An arginine on a strand of the target, a secreted Mycobacterium protein, meets two aspartates and a tyrosine from the starting antibody Fv. Nearby lie an acidic loop and a pair of isoleucines.

Target: MRVSLFLSDAAQADAQSGKVHALGLGWRQCQTPTPPFALVLFLDIDWDETNKQHQLKCQLLTADGDPVVVPGPHGPQRILFEAAAEAGRAPGAIHGTSVRMPLTLNIPAGIPLEPGIYEWRVEVEGYERATAVEAFIVAGGGHPPASCG

Starting antibody: VH: DVQLQESGPSLVKPSQTLSLTCSVTGDSISEKAWSWIRKFPGNRLEYMGYVDYDGYTYYNPSLKSRISITRDTSKNQYYLDLNSVTTEDTATYYCANGKLEYWGQGTLVTVSA VL: DIVLTQSPATLSVTPGNSVSLSCRASQSVQNFLHWYQQKSHESPRLLIKYASTLMSGIPSRFRGRGRGTRFRLSINSVETEDFGMYFCQQSYTRPKTFGGGTKLEIK

Modelled complex:
Amino acid sequence: MRVSLFLSDAAQADAQSGKVHALGLGWRQCQTPTPPFALVLFLDIDWDETNKQHQLKCQLLTADGDPVVVPGPHGPQRILFEAAAEAGRAPGAIHGTSVRMPLTLNIPAGIPLEPGIYEWRVEVEGYERATAVEAFIVAGGGHPPASCG
Amino acid sequence: DVQLQESGPSLVKPSQTLSLTCSVTGDSISEKAWSWIRKFPGNRLEYMGYVDYDGYTYYNPSLKSRISITRDTSKNQYYLDLNSVTTEDTATYYCANGKLEYWGQGTLVTVSA
Amino acid sequence: DIVLTQSPATLSVTPGNSVSLSCRASQSVQNFLHWYQQKSHESPRLLIKYASTLMSGIPSRFRGRGRGTRFRLSINSVETEDFGMYFCQQSYTRPKTFGGGTKLEIK
Repeated sequence: MRVSLFLSDAAQADAQSGKVHALGLGWRQCQTPTPPFALVLFLDIDWDETNKQHQLKCQLLTADGDPVVVPGPHGPQRILFEAAAEAGRAPGAIHGTSVRMPLTLNIPAGIPLEPGIYEWRVEVEGYERATAVEAFIVAGGGHPPASCG
Repeated sequence: DVQLQESGPSLVKPSQTLSLTCSVTGDSISEKAWSWIRKFPGNRLEYMGYVDYDGYTYYNPSLKSRISITRDTSKNQYYLDLNSVTTEDTATYYCANGKLEYWGQGTLVTVSA
Repeated sequence: DIVLTQSPATLSVTPGNSVSLSCRASQSVQNFLHWYQQKSHESPRLLIKYASTLMSGIPSRFRGRGRGTRFRLSINSVETEDFGMYFCQQSYTRPKTFGGGTKLEIK
């Protein structure tokens, strides 16, 4: 099992074609509060992993490994999304080949972030090595000086 | 009011495993990331790694398979194991939070025959 | 790894005078550069985060500036409690790295 993760401004997966339509793919710096954006995931599911349900967890962390916590209707809450994925074997599939499953997650605007480096982490339950991270920067305060000594 | 305290042996023989405990008070270790840092003779500081709030780890590549950071949330403690030590691992070892804002007092570990 | 080079290695000063410490990064760290003080027999203390943001409880005589590869820590009117080691640290890339330190000592 392998997973890939990308940041985009917007995305829509087409599971029938196995393709993703994405706008603004590959940004690495973000303002705060965040604009709307999308996570693009690809699961590469090995032959022996097909016809099984796989649980995914996507969460936002600081680069130091702390969870990002925001105000919510029931008090402070983490930025965490869960999903399930399952791929079958299409008729005529070549034995032993992997299946690529596209997934997208559209994130609404308004996440308040302090200056720092952040990462989205996706992980597949039961597969310790099936993880992916995608980092981005919220620049710290201070006006630039005329020179750096 | 977060406080961290290192404990463990001050002397370790070469080829053995250096094992340290960090005891945390004033915060739950299950909610945040926690780090180990060491300071060599001559004032060189090295970031060793962390255990995150979910129990995943990051290790400095310079330490590779020699390092293990674990935790026991029921005791509010986290641990450093450094395998196959040499005299070059002689240093003061610090535990700290993930942001490196709160540090323990440090414990000197000498690796000597 | 990003190498941080601090200069000078030792800085002797009479209390009341002002000093400036340098930190140079081997590549840009933007403003993800932090300053620590470590006095004898104490743990490091974070003074300044993100190049210029003074931590709560740190006296206003400390000032940081810089961006990219060149950073400075200034101490106006050094007090006797300021003597000790000063380290810069970057958090732009993993692993986090520290400078070799500047010893601030009484003249």

All structures and outcomes here are computed predictions; no binding was measured. H: and L: mark the antibody's heavy and light chains, each numbered sequentially, and target residues have no prefix.

## Round 1

Q: H:D52 packs against G65 and forms a salt bridge with that arginine, R121, while H:K99 grazes D64 and D66. After H:D52N + H:K99E, does predicted binding go down?

A: Yes, sharply. No reliable pose emerges. Losing the charge facing R121 could hurt, as could bringing an acid to the acidic loop.

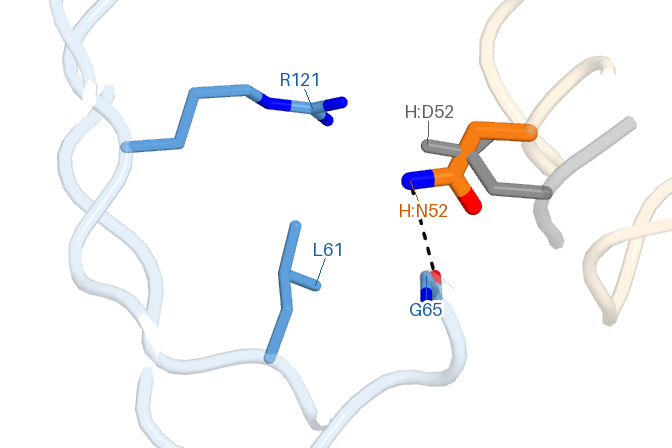
H:D52N beside L61, G65 and R121, with the old side chain gray, the new one orange and target residues blue. Here and below, any dashes link polar atoms that lie close in one sampled model; the discussion ignores those that don't recur across predictions.

## Round 2

Q: H:A33 rests on G65, and its backbone hydrogen-bonds to D66. Would you expect H:A33S to help engagement?

A: No, it is predicted to hinder it. The pose is uncertain, but a hydroxyl may be costly to bury here.

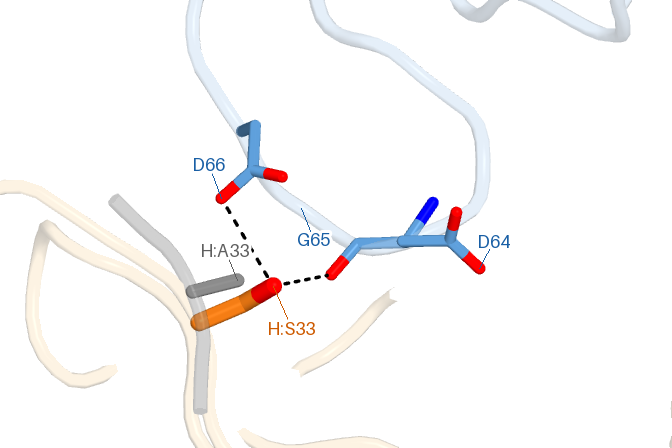
H:A33S beside D64, G65 and D66.

## Round 3

Q: H:D54 pairs with K57 and R121 and hydrogen-bonds to Q59, close to like-charged E123. H:Y56 lies against R121 and E123, hydrogen-bonding to the latter. Is H:D54N + H:Y56E likely to make the antibody stickier?

A: No, it is modelled as less sticky. H:N54 only brushes E123, and H:E56 only brushes R121. Lost salt bridges and packing probably outweigh any relief from repulsion.

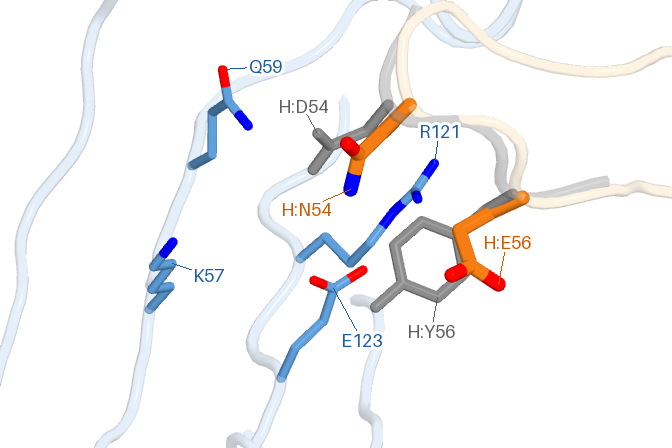
H:D54N + H:Y56E with K57, Q59, R121 and E123.

## Round 4

Q: H:G98 just reaches D64. Would H:G98L give a stronger or weaker binder?

A: Much weaker, by prediction. With no dependable pose, one can only infer that leucine crowds the loop or that the backbone needs glycine's flexibility.

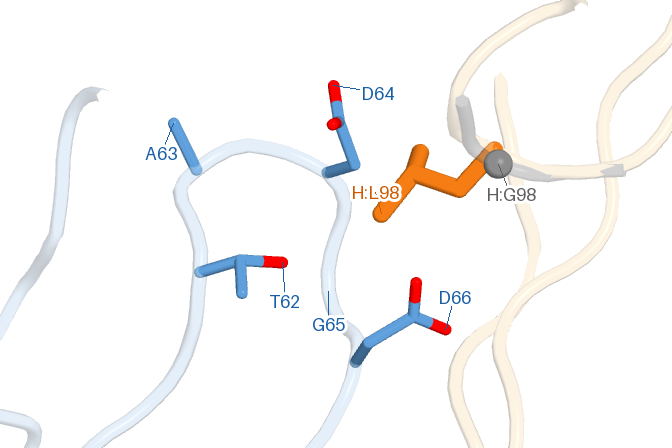
H:G98L laid onto the earlier design's pose, beside target residues T62 to D66.

## Round 5

Q: Neither H:S30 nor H:Y58 contacts the target consistently. After H:S30T + H:Y58H, does predicted binding drop?

A: No, it rises, and both changes enter the current lead. H:T30 grazes R78 and H:H58 has no lasting contact, too little to explain the gain.

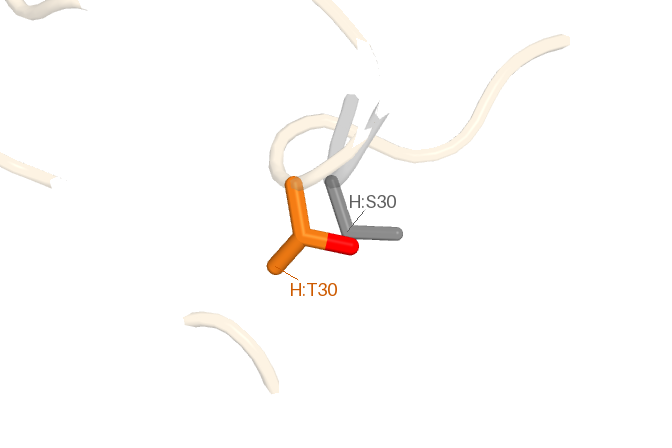
H:S30T, with no target residue near enough to draw.

## Round 6

Q: H:T30 grazes R78, with which H:E31 forms a salt bridge. Should H:T30L + H:E31F help the antibody engage?

A: No, predicted engagement suffers badly. H:L30 has no steady partner, and H:F31 merely skims P67. Losing the salt bridge is a plausible cause.

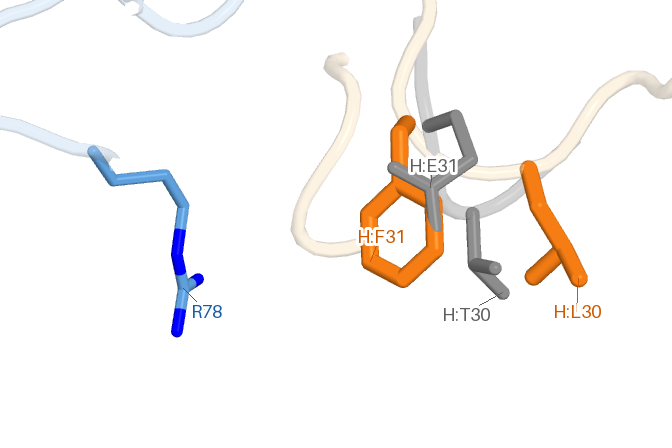
H:T30L + H:E31F near R78.

## Round 7

Q: H:D54 links K57, R121 and Q59, while H:G98 lightly touches D64. Is H:D54Y + H:G98H likely to increase stickiness?

A: No, computed stickiness falls steeply. The variant finds no convincing pose. Both positions gain bulk and one loses its charge, so either change could be responsible.

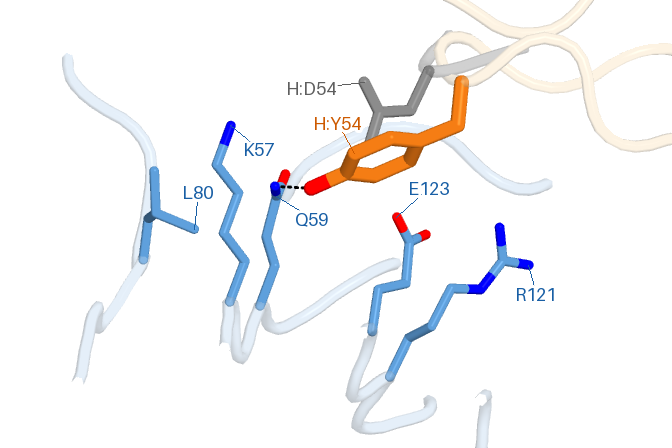
H:D54Y among K57, Q59, L80, R121 and E123.

## Round 8

Q: H:Y56 lies across R121 and E123, and L:S91 brushes I117. With H:Y56R + L:S91N, would you call the binder stronger or weaker?

A: Neither; predicted binding is comparable, and the current lead stays. H:R56 keeps the packing and forms a salt bridge with E123, perhaps offset by repulsion from R121. L:N91 grazes D64 and I117.

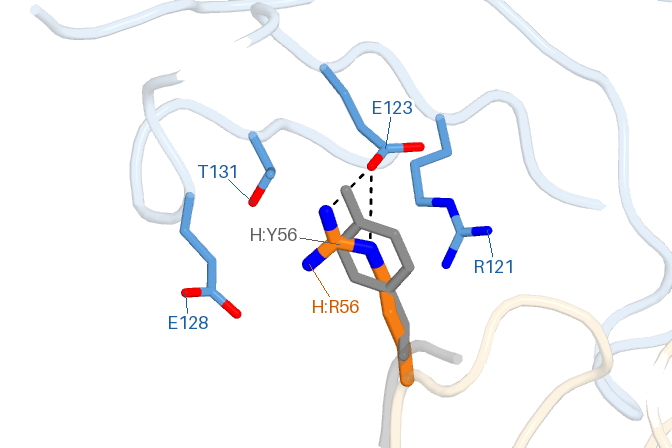
H:Y56R with R121, E123, E128 and T131.

## Round 9

Q: L:F32 sits against G116, I117 and I137, and L:K96 forms a salt bridge with D64. Does modelled binding fall after L:F32Y + L:K96Y?

A: Yes, a long way. No trustworthy pose remains. A hydroxyl may suit the hydrophobic patch poorly, and tyrosine cannot supply lysine's charge.

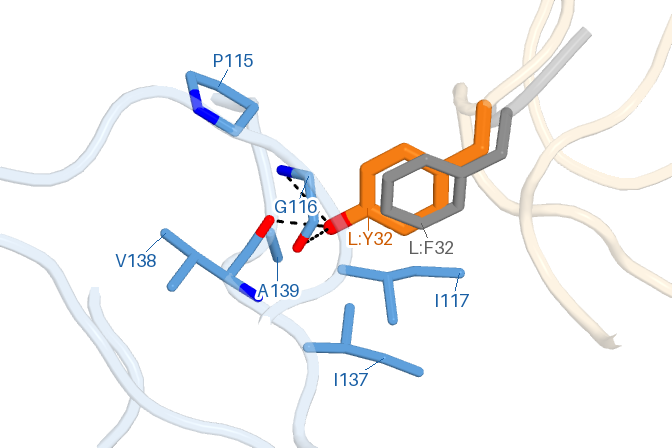
L:F32Y beside target residues P115 to I117 and I137 to A139.

## Round 10

Q: In the current lead, L:N31 makes only glancing contact with G140. Would you expect L:N31M to aid engagement?

A: Yes, it is predicted to help, and the change is kept. L:M31 packs against A139, suggesting that a longer, nonpolar side chain suits this edge of the site.

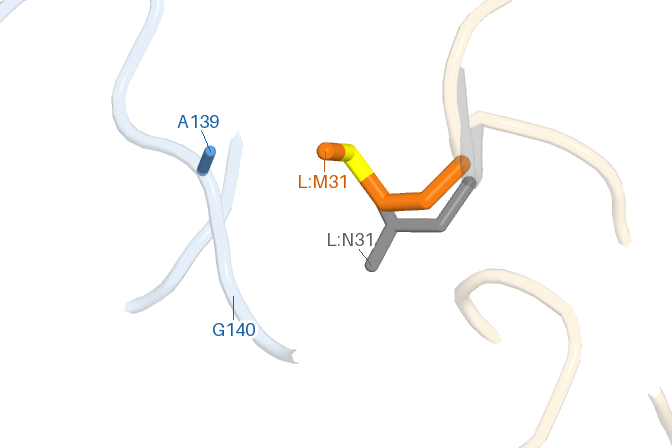
L:N31M beside A139 and G140.

## Round 11

Q: H:Y53 nestles among Q59, L61, P67 and R78, hydrogen-bonding to Q59 and, backbone to backbone, to G65. L:Y92 rests on I137. Is H:Y53N + L:Y92D likely to be stickier?

A: No, far less sticky in the prediction. The pose is unresolved, but small polar side chains probably cannot replace the rings' packing.

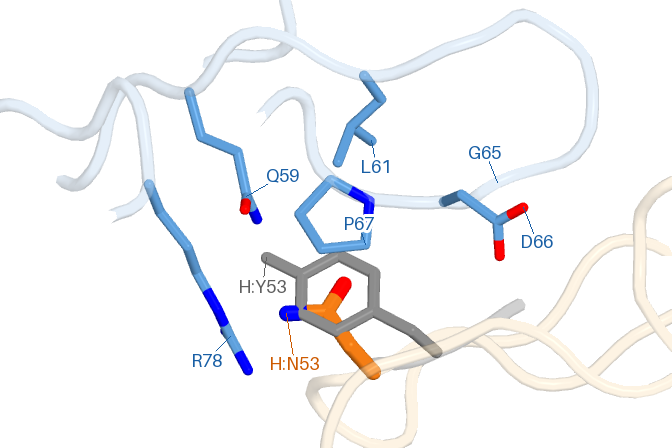
H:Y53N with Q59, L61, G65, D66, P67 and R78.

## Round 12

Q: H:Y53 still makes those contacts, and L:S91 skims I117. Would H:Y53M + L:S91R bind more strongly or more weakly?

A: More weakly, as computed. H:M53 retains P67 and R78 but loses Q59, L61 and G65. L:R91 pairs with D64 and L:Y50 gains packing against G116, while H:E31 loses its bridge to R78 and H:K99 its packing against D64. The losses apparently outweigh the gains.

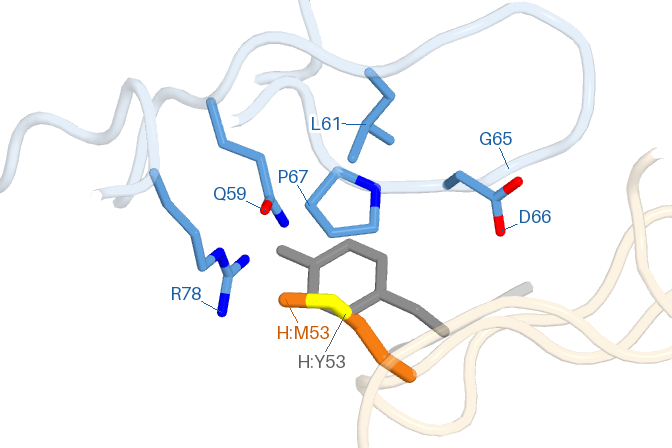
H:Y53M with Q59, L61, G65, D66, P67 and R78.

## Round 13

Q: H:A33 contacts G65 and D66, and L:Q30 brushes I137. After H:A33S + L:Q30S, does predicted binding decline?

A: Yes, it declines. H:S33 keeps alanine's contacts and adds hydrogen bonds to D66 and the backbone of D64, while L:S30 loses touch with I137. Since H:A33S also fares worse alone, its new bonds may not repay the cost of shedding water.

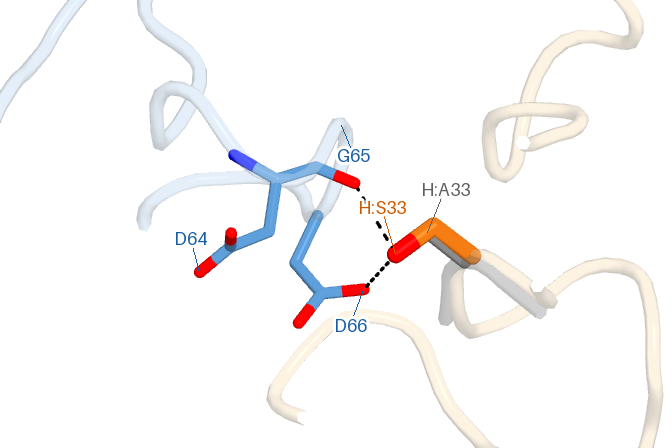
H:A33S against D64, G65 and D66.

## Round 14

Q: H:D54 bridges K57 and R121 and bonds to Q59, near E123; L:S91 grazes I117. Should H:D54R + L:S91F improve engagement?

A: No, modelled engagement is much poorer. H:R54 trades those partners for a salt bridge with E123, and L:F91 hardly meets I117. L:Y50 gains packing against G116, but H:Y53 loses its backbone bond to G65. A positive charge probably fits badly beside K57 and R121.

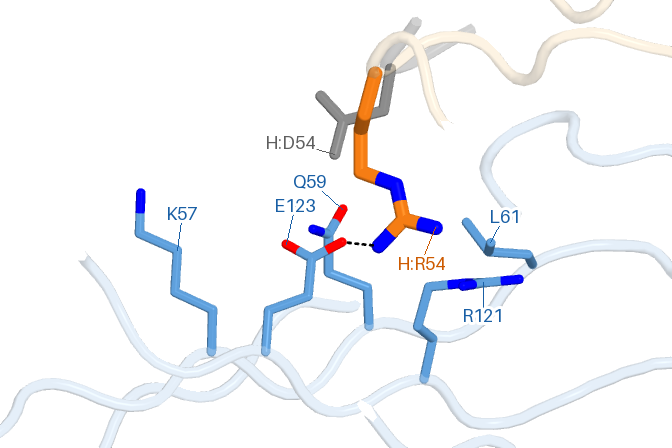
H:D54R among K57, Q59, L61, R121 and E123.

## Round 15

Q: H:Y50 leans on D64, and L:Q30 just reaches I137. Would H:Y50H + L:Q30M make a stronger or weaker binder?

A: Stronger, by prediction, and both changes are kept. H:H50 only brushes A63 and D64, while L:M30 packs against I137. Added hydrophobic contact may explain the gain, though neither change is tested alone.

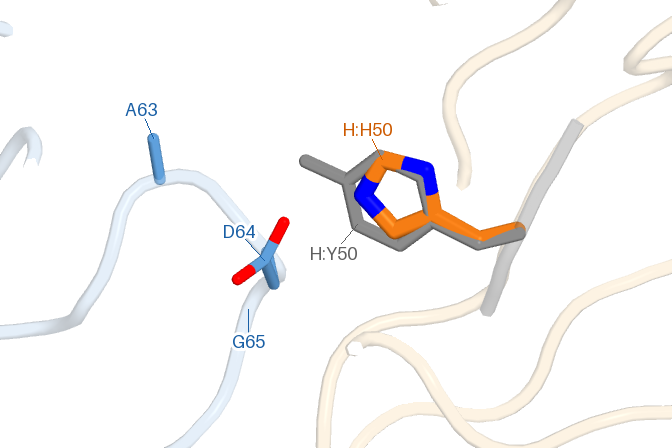
H:Y50H beside A63, D64 and G65.

## What the target wants

The best design overall carries H:S30T + H:Y50H + H:Y58H + L:Q30M + L:N31M. It is predicted to bind far better than the start, with moderate confidence in its modelled interface.

Final antibody: VH: DVQLQESGPSLVKPSQTLSLTCSVTGDSITEKAWSWIRKFPGNRLEYMGHVDYDGYTHYNPSLKSRISITRDTSKNQYYLDLNSVTTEDTATYYCANGKLEYWGQGTLVTVSA VL: DIVLTQSPATLSVTPGNSVSLSCRASQSVMMFLHWYQQKSHESPRLLIKYASTLMSGIPSRFRGRGRGTRFRLSINSVETEDFGMYFCQQSYTRPKTFGGGTKLEIK

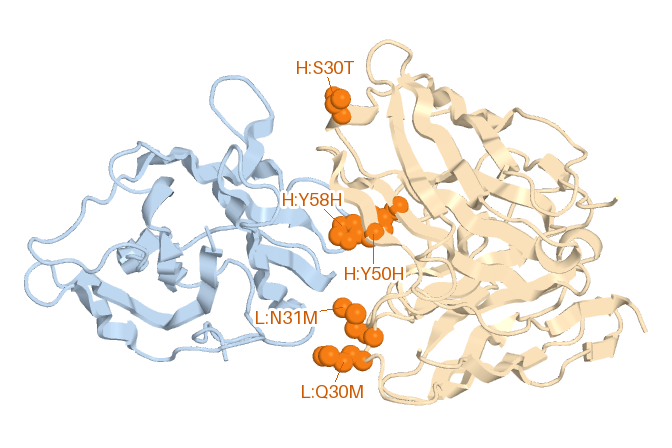
The final complex, with the target pale blue, the antibody pale orange and side chains that differ from the start as orange spheres.

The predictions favor complementary charges: acids at H:E31 facing R78 and at H:D52 and H:D54 facing R121, lysines at H:K99 and L:K96 facing D64, and, though never varied, L:R94 facing E119. They favor aromatic packing from H:Y53 around L61 and P67, and from L:F32 and L:Y92 on the isoleucine patch. H:Y56 appears to need a side chain that spans R121 and E123. Methionine suits L:M31 beside A139, and possibly L:M30 beside I137.

The clearest things to avoid are a hydroxyl at H:A33 and bulk at H:G98, both beside the acidic loop. On the less direct evidence of paired changes, the predictions also disfavor removing the matched charges or replacing those packing rings with small polar side chains.